Substitutions in a nanobody designed against a YecA family protein

The starting design was a 122-residue nanobody that lay against a largely helical surface of a YecA family protein from Gammaproteobacteria. All structures and outcomes described here came from a structure prediction model, and none was measured in an assay. Residues are numbered sequentially along each chain, not by an antibody scheme.

Target sequence: MSSLNPPLFERLSTLLDPLDPAELHGLLCGLLCADRTLTVDTWLAHAAELLDDEALPETARDVLGKFFEYGRTQLDDPDCAATPLLPDDDTPLRQRTEALGKWSQGLLYGLGVSDIVRWAGLSPESQEFLHDATGIAQAGFDRAEATDADETAYTEVVEYLRVGLLLLQLDLNRPTAAHRSRPP

Starting nanobody: QVQLQESGGGSVQAGGSLKLSCAASGRTFSGFSMGWFRQAPGQDREFVATIARGGSADYADSVKGRFTISRDNAKNTGYLQMNSLKPEDTAVYYCAAGVGTGLRRVGEYLYWGQGTQVTVSS

Predicted starting complex, target first:
């Protein structure tokens, strides 16, 4: 598209290559859902684990620090559920579908590496969501051309992920979770 | 994405030992708890052992003291050392991975391997 002010996803892809912005956003969402006290240093350590190389370049660290504040603000907003960070709508469906998979992979990894989440503490709806997220993480698109039905299905999966993330947030970040971790 | 592959199954006589391996594709294995389940013919899958990403392990009563679960996160591999094997240990053994700690039930695991046969002759 235009070289002037390209869409956020495209800018992040360039700045963070080879890190995928959808995978990073999923990872951050999983980490924040699991641990409200996540620090930027812990975030950077987990983001670096997505690289085969041992160290982040200094420019990537700065971009990832701003990314952290963006994601934290998004998830803390009581009026707006966070939406998965995905390529814009004029990106080919194959690439958008791959980004959905990457976001879901990041989410599952972030929940896992937090080492705090207990399965029994999740609602049945969140447990089902995590099972479905594994299927979405493996999803691909192999047709030469997208149909209207394919576009509708993509939109429905994006909405499912958004609602599932909200449910996870509510299960894991309740103000009184310490007194609710064991039933009386 | 995470794919799990078991190996190391086979036949041994009672009292023998086997070591099963579970190789995971992808670096994300280190973020999950790993478990071993087994299924004898005509039975449901039975919990055997689980290990958290940090190394904390738990076992079914029927295998405590005989089986040891371990993991090498750098190699994306989990292990089940099985000693003092008995004919009742005969089963297909499945590796599994899930989110969280203390996972003992089939429904708590998100990823599954294909299974490896262990046969213990009397």
């Amino acid at each position: 598209m235009s070289s002037l002010n390209p869409p956020l996803f495209e800018r992040l892809s360039t700045l963070l290559d080879p890190l995928d912005p959808a995978e990073l956003h999923g990872l951050l969402c999983g980490l924040l859902c699991a641990d409200r006290t996540l620090t930027v240093d812990t975030w950077l350590a987990h983001a670096a684990e997505l690289l085969d190389d041992e160290a982040l370049p200094e420019t990537a660290r700065d971009v990832l620090g701003k990314f952290f504040e963006y994601g934290r603000t998004q998830l803390d907003d009581p009026d707006c559920a966070a939406t998965p960070l995905l390529p814009d709508d004029d990106t080919p469906l194959r690439q958008r579908t791959e980004a959905l998979g990457k976001w879901s992979q990041g989410l599952l990894y972030g929940l896992g590496v937090s080492d705090i989440v207990r399965w029994a503490g999740l609602s049945p709806e969140s447990q089902e969501f995590l099972h479905d997220a594994t299927g979405i993480a493996q999803a691909g698109f192999d047709r030469a051309e997208a149909t209207d039905a394919d576009e509708t299905a993509y939109t429905e999966v994006v909405e499912y992920l958004r609602v599932g993330l909200l449910l996870l947030q509510l299960d894991l970040n309740r103000p009184t979770a310490a007194h609710r971790s064991r039933p009386p | 994405q995470v794919q799990l592959q078991e190996s190391g199954g086979g036949s041994v006589q009672a009292g023998g030992s086997l070591k099963l391996s579970c190789a995971a594709s992808g670096r994300t294995f280190s973020g999950f708890s790993m478990g071993w389940f087994r299924q004898a013919p005509g039975q449901d899958r039975e919990f055997v052992a689980t290990i958290a990403r940090g190394g904390s392990a738990d076992y079914a009563d029927s295998v405590k003291g005989r089986f040891t679960i371990s993991r090498d996160n750098a190699k994306n591999t989990g292990y089940l050392q099985m000693n003092s094997l008995k004919p009742e240990d005969t089963a297909v053994y499945y590796c599994a991975a899930g989110v969280g700690t203390g996972l003992r039930r089939v429904g708590e695991y998100l990823y599954w391997g294909q299974g490896t046969q262990v046969t213990v002759s009397s």

In CDR1, binder Arg27 formed a salt bridge with target Glu23, while Thr28 and Phe32 rested on target Tyr109 and Leu108, respectively. Arg53 of CDR2 lay against target Val113 and Asp115. In CDR3, Val99 met target Leu111, Gly112 and Val117, and Leu110 sat among target Trp119, Leu130, His131 and Thr134. Each mutant was made from, and compared with, the best design so far, called the working design. Substitutions always refer to the binder.

1. Phe32Tyr in CDR1, with Thr101Tyr and Tyr111Thr in CDR3, ranked far worse. Binder Phe32 had rested on target Leu108 and binder Tyr111 on target Thr134, while Thr101 only grazed target Asp115 and Val117. The mutant added a hydroxyl, introduced one ring and removed another. It could not be placed reliably on the target, and no single substitution could be blamed.

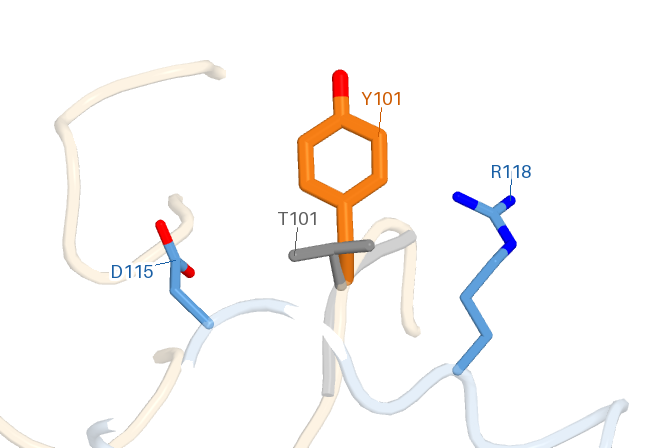
Thr101Tyr laid onto the earlier pose near target Asp115 and Arg118, with the old side chain gray, the new one orange and target residues blue. In every panel, a dashed line is a polar contact in that particular model; the discussion ignores those that don't recur across predictions.

2. Leu110Glu, in CDR3, was predicted to diminish binding sharply. The leucine had nestled against target Trp119, Leu130, His131 and Thr134, and with glutamate the model found no dependable arrangement. Burying a carboxylate is costly, and this partly hydrophobic patch probably offered little to replace the water it would lose.

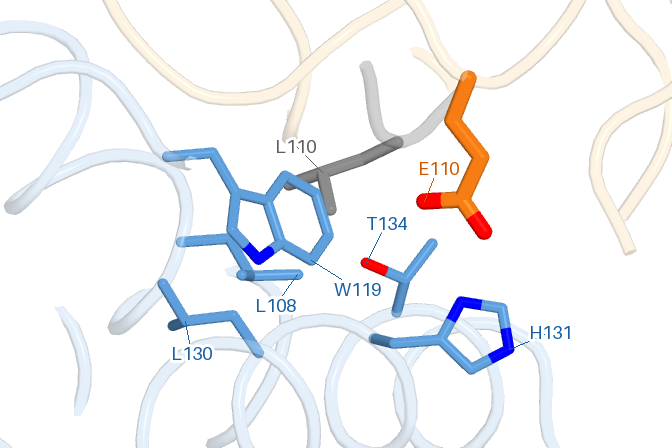
Leu110Glu with target Leu108, Trp119, Leu130, His131 and Thr134.

3. Leu110Thr was also much less likely to bind, by the model, and its placement was again uncertain. Threonine is uncharged, so charge alone could not account for both results. The patch around target Trp119 and Leu130 seemed to need the reach and nonpolar surface of leucine.

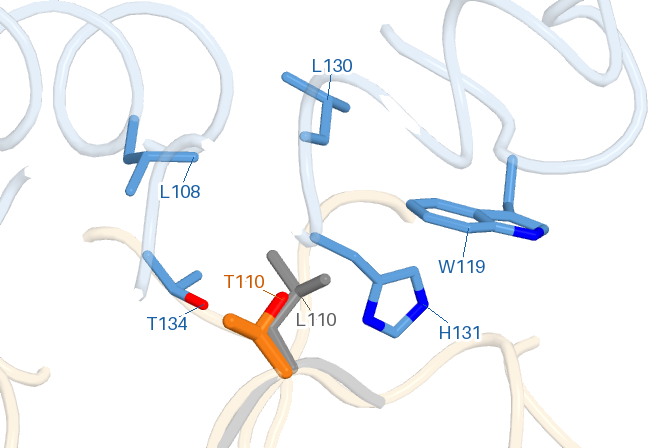
Leu110Thr laid onto the earlier pose beside target Leu108, Trp119, Leu130, His131 and Thr134.

4. Gly31Trp, in CDR1, was computed to be strongly unfavorable. The glycine had made only glancing contact with target Tyr109, Gly112 and Val113, and the tryptophan mutant yielded no trustworthy complex. Light contact need not mean spare room, and the loop may have passed too close to the target to admit an indole ring.

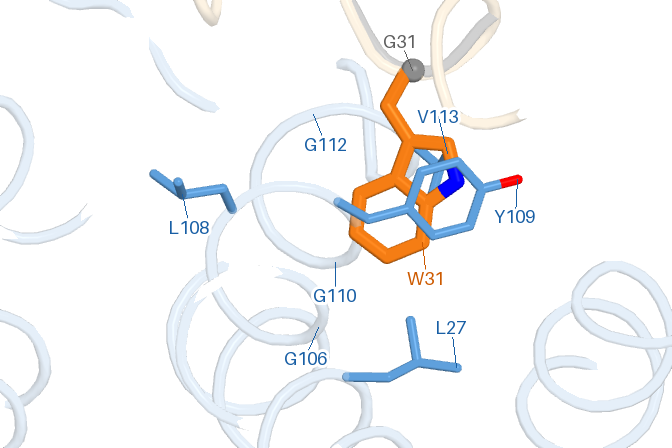
Gly31Trp laid onto the earlier pose among target residues including Leu108, Tyr109, Gly112 and Val113.

5. Arg27Asp in CDR1, together with Leu110Gln and Tyr111Arg in CDR3, was expected to hurt badly. The substitutions reversed the charge facing target Glu23, made the leucine beside target Trp119 polar, and replaced the ring on target Thr134 with a cation. No reliable pose emerged. Their effects could not be separated, although the outcome agreed with the other polar replacements of Leu110.

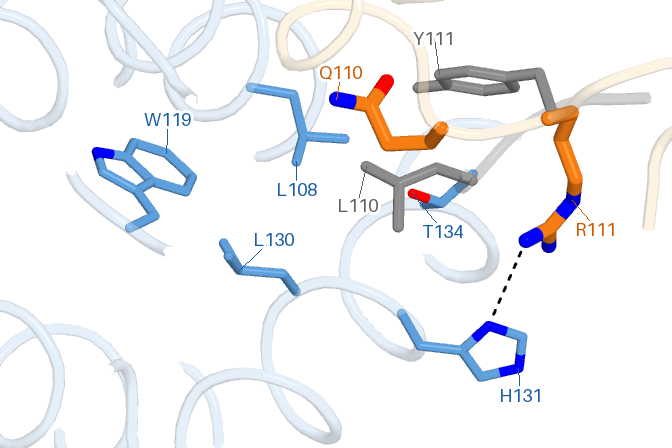
Leu110Gln and Tyr111Arg with target Leu108, Trp119, Leu130, His131 and Thr134.

6. Gly31Asp ranked far below the working design, which was still the starting sequence. As with tryptophan, the model could not settle the nanobody on the target. Since two very different side chains had fared alike, the approach to target Gly112 probably depended on glycine's small size or its backbone freedom.

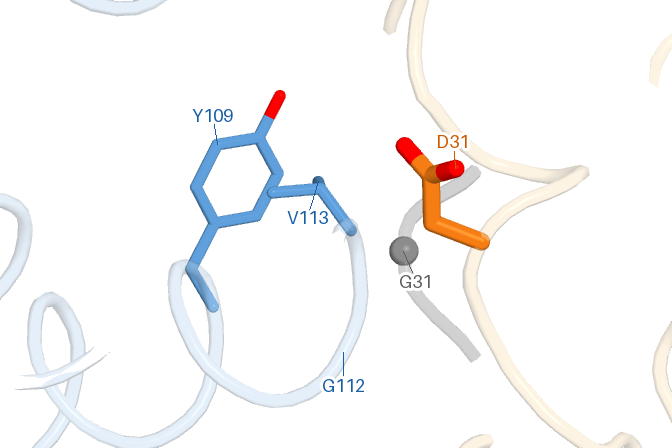
Gly31Asp with target Tyr109, Gly112 and Val113.

7. Glu108Asp, in CDR3, was predicted to boost binding. The glutamate had leaned on target Trp119, whereas the aspartate, one methylene shorter, hydrogen-bonded to target His131. The pose shifted as well. Binder Phe32 moved from target Leu108 to target Tyr109 and Gly112, Arg53 traded its contact with target Val113 for a hydrogen bond to the target Asp115 backbone, and binder Gln1 left target Gln138. The shorter acid probably suited the distance to the histidine, though the repositioning may have contributed. This mutant became the working design.

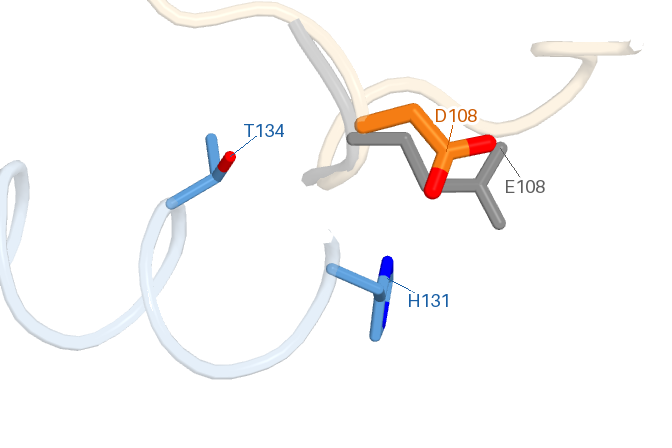
Glu108Asp with target His131 and Thr134, the old binder laid onto the new pose.

8. Tyr109Gln, in CDR3, made the nanobody much less likely to bind, by the model, and left it without a credible pose. Binder Tyr109 had hydrogen-bonded to target Gln138 through its backbone, which glutamine could in principle also do. The contacts therefore did not explain the loss, although the ring may have supported the shape of the loop.

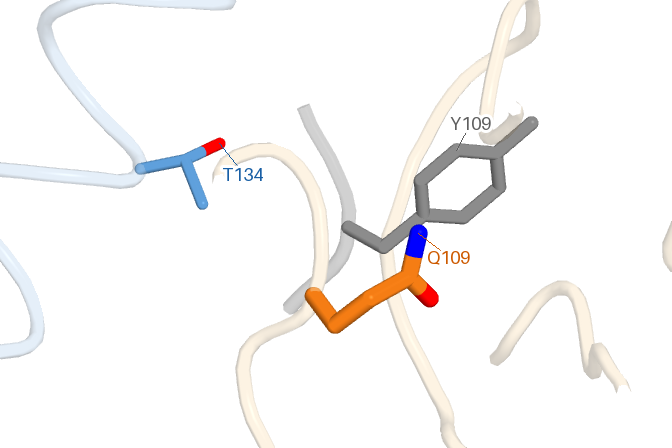
Tyr109Gln with target Thr134.

9. Arg27Tyr, Ser30Pro and Phe32Ile, all in CDR1, together ranked far worse. Binder Arg27 had hydrogen-bonded to the target Glu49 backbone and lain on target Tyr109, Ser30 had brushed target Asp115, and Phe32 had covered target Tyr109 and Gly112. No dependable complex was obtained. Losing the arginine, stiffening the loop with proline or exchanging a flat ring for a branched chain could each have been responsible.

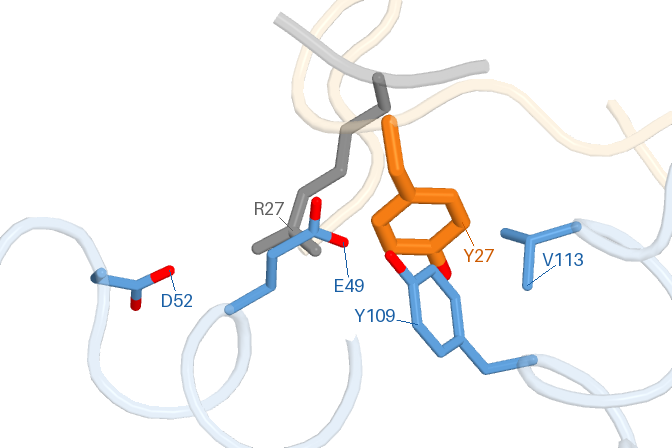
Arg27Tyr laid onto the earlier pose near target Glu49, Asp52, Tyr109 and Val113.

10. Arg53Ser in CDR2, with Thr101Val and Gly102Asp in CDR3, was computed to be favorable. Valine, shaped like threonine but lacking its hydroxyl, kept the contact with target Trp119 and added one with target Gln127. Ser53 gave up the arginine's hold on target Asp115 and only skimmed target Trp119, while binder Arg27 lost its hydrogen bond to target Glu49. Position 102 made no lasting contact before or after. A more hydrophobic neighbor for the tryptophan was a plausible source of the gain, but no mutant isolated it. All three substitutions were carried into the working design.

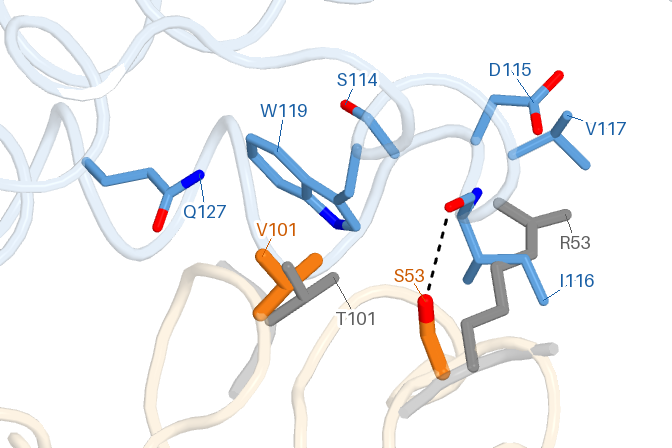
Arg53Ser and Thr101Val with target residues including Asp115, Trp119 and Gln127.

11. Thr28Ile and Phe32Tyr in CDR1, combined with Val99Ala in CDR3, were predicted to diminish binding greatly. Val99 had touched target Leu108, Leu111, Trp119 and Leu130, but alanine reached only Leu108. As the pose shifted, position 28 moved from target Val113 to Glu49, and Tyr32 stayed on target Tyr109. Binder residues 31 and 32 both lost their backbone hydrogen bonds to target Gly112. New contacts, including a salt bridge from binder Arg27 to target Glu23, apparently could not offset the thinner hydrophobic core and the lost backbone pairing.

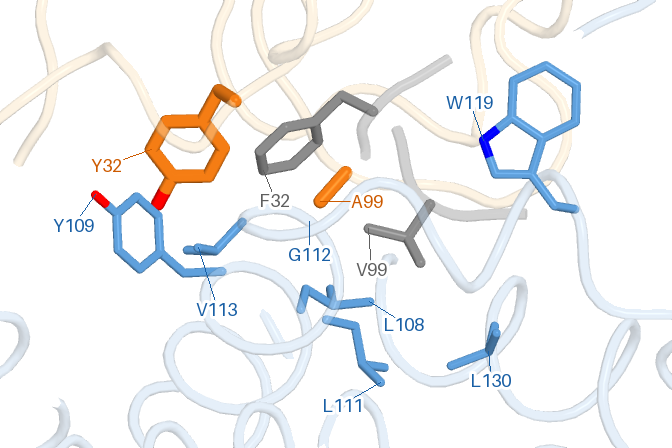
Val99Ala and Phe32Tyr with target residues including Leu108, Tyr109, Leu111, Gly112, Trp119 and Leu130.

12. Phe32Gln alone was expected to hurt severely. The phenylalanine had lain against target Tyr109 and Gly112, with its backbone hydrogen-bonded to that of Gly112, whereas glutamine scarcely reached the glycine. The nanobody shifted, and Arg27 again paired with target Glu23 without rescuing it. A flexible, polar chain was probably a poor cover for the flat surface that a glycine leaves on a helix.

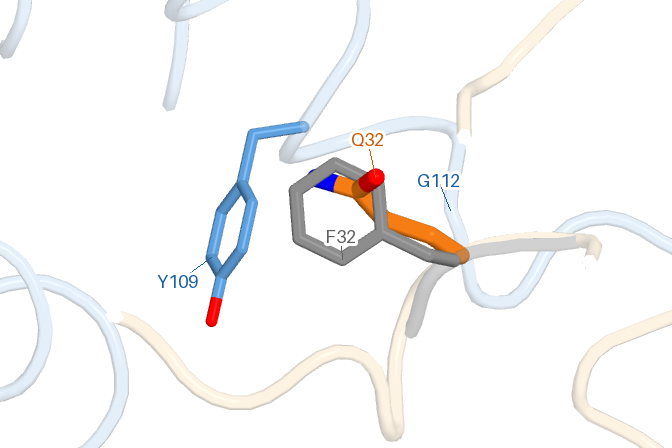
Phe32Gln with target Tyr109 and Gly112, the old binder laid onto the new pose.

13. Phe32His ranked worse, though by less than the glutamine mutant. Histidine kept the contacts with target Tyr109 and Gly112 but lost the backbone hydrogen bond. The comparison suggested that a flat ring supplied part of what this site needed, and that the larger, wholly nonpolar phenyl ring seated the loop better.

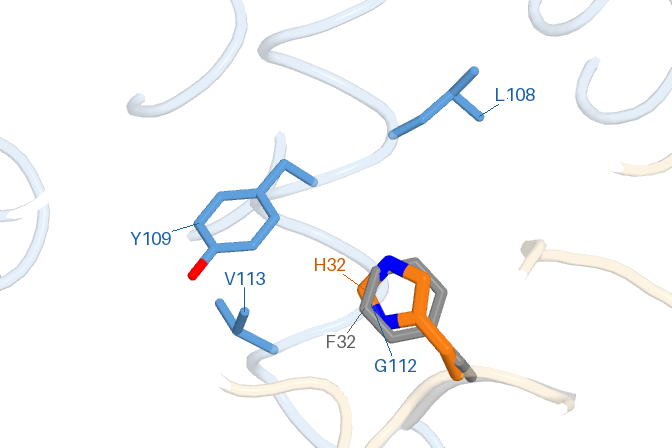
Phe32His with target Leu108, Tyr109, Gly112 and Val113.

14. Arg27Asn in CDR1, with Gly100Thr and Leu110Ile in CDR3, was computed to be highly unfavorable. Asn27 lay against target Glu49, which the arginine had only grazed, and hydrogen-bonded to target Tyr109. Ile110 added target Gln105 and Ala137 to the leucine's contact with target Leu108, and binder Gln1 hydrogen-bonded to target Glu23. However, Thr100 lost the glycine's faint contact with target Leu130, and Phe32 lost its backbone bond to target Gly112. That bond may have mattered more than the gains, but the contacts did not clearly explain so large a drop.

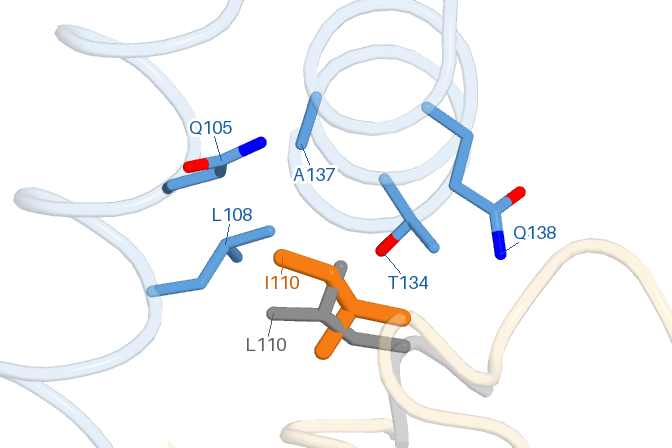
Leu110Ile with target Gln105, Leu108, Thr134, Ala137 and Gln138.

15. Gly107Asp, Asp108Glu and Leu110Ala, all in CDR3, left the nanobody far less likely to bind, by the model, with no reliable placement. The mutant put a charge where glycine had skirted target His131 and Thr134, lengthened the acid bonded to His131, and shortened the side chain resting on target Leu108. The last two changes ran against earlier results, but their shares of the loss remained unknown.

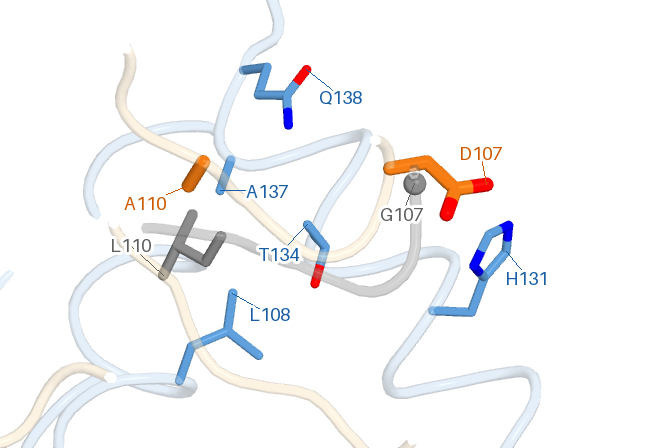
Leu110Ala and Gly107Asp with target Leu108, His131, Thr134, Ala137 and Gln138.

The best design overall was mutant 10, carrying Arg53Ser, Thr101Val, Gly102Asp and Glu108Asp. It ranked far better than the start, although its predicted interface was only moderately confident.

Final nanobody: QVQLQESGGGSVQAGGSLKLSCAASGRTFSGFSMGWFRQAPGQDREFVATIASGGSADYADSVKGRFTISRDNAKNTGYLQMNSLKPEDTAVYYCAAGVGVDLRRVGDYLYWGQGTQVTVSS

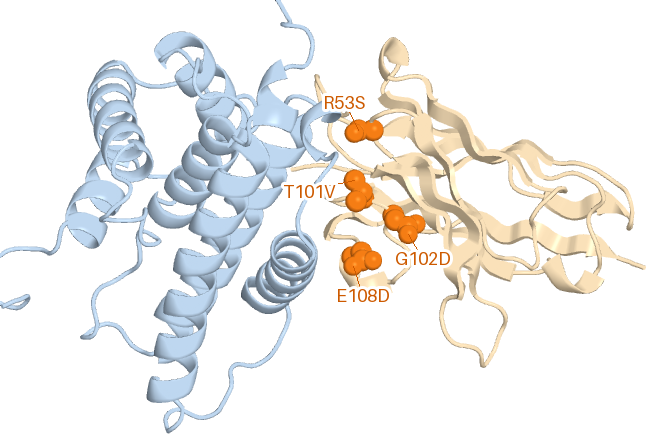
The final complex, with the target pale blue, the binder pale orange and side chains that differ from the start as orange spheres.

The predictions favored a binder that brought CDR1 close against target Gly112, with glycine at position 31 and phenylalanine at 32, both pairing with that residue's backbone. In CDR3, they favored nonpolar side chains on the target's hydrophobic surface: Val99 against Leu108, Leu111, Trp119 and Leu130, Val101 against Trp119 and Gln127, and Leu110 against Leu108. The evidence for the valines came only from combined substitutions. At the polar edge, the model preferred a short acid at binder position 108, facing target His131, and retention of binder Tyr109, whose backbone bonded to target Gln138. The changes to avoid, on these predictions, were bulk or charge at position 31, polar replacements at 32 and 110, and trading the backbone pairing with target Gly112 for peripheral contacts.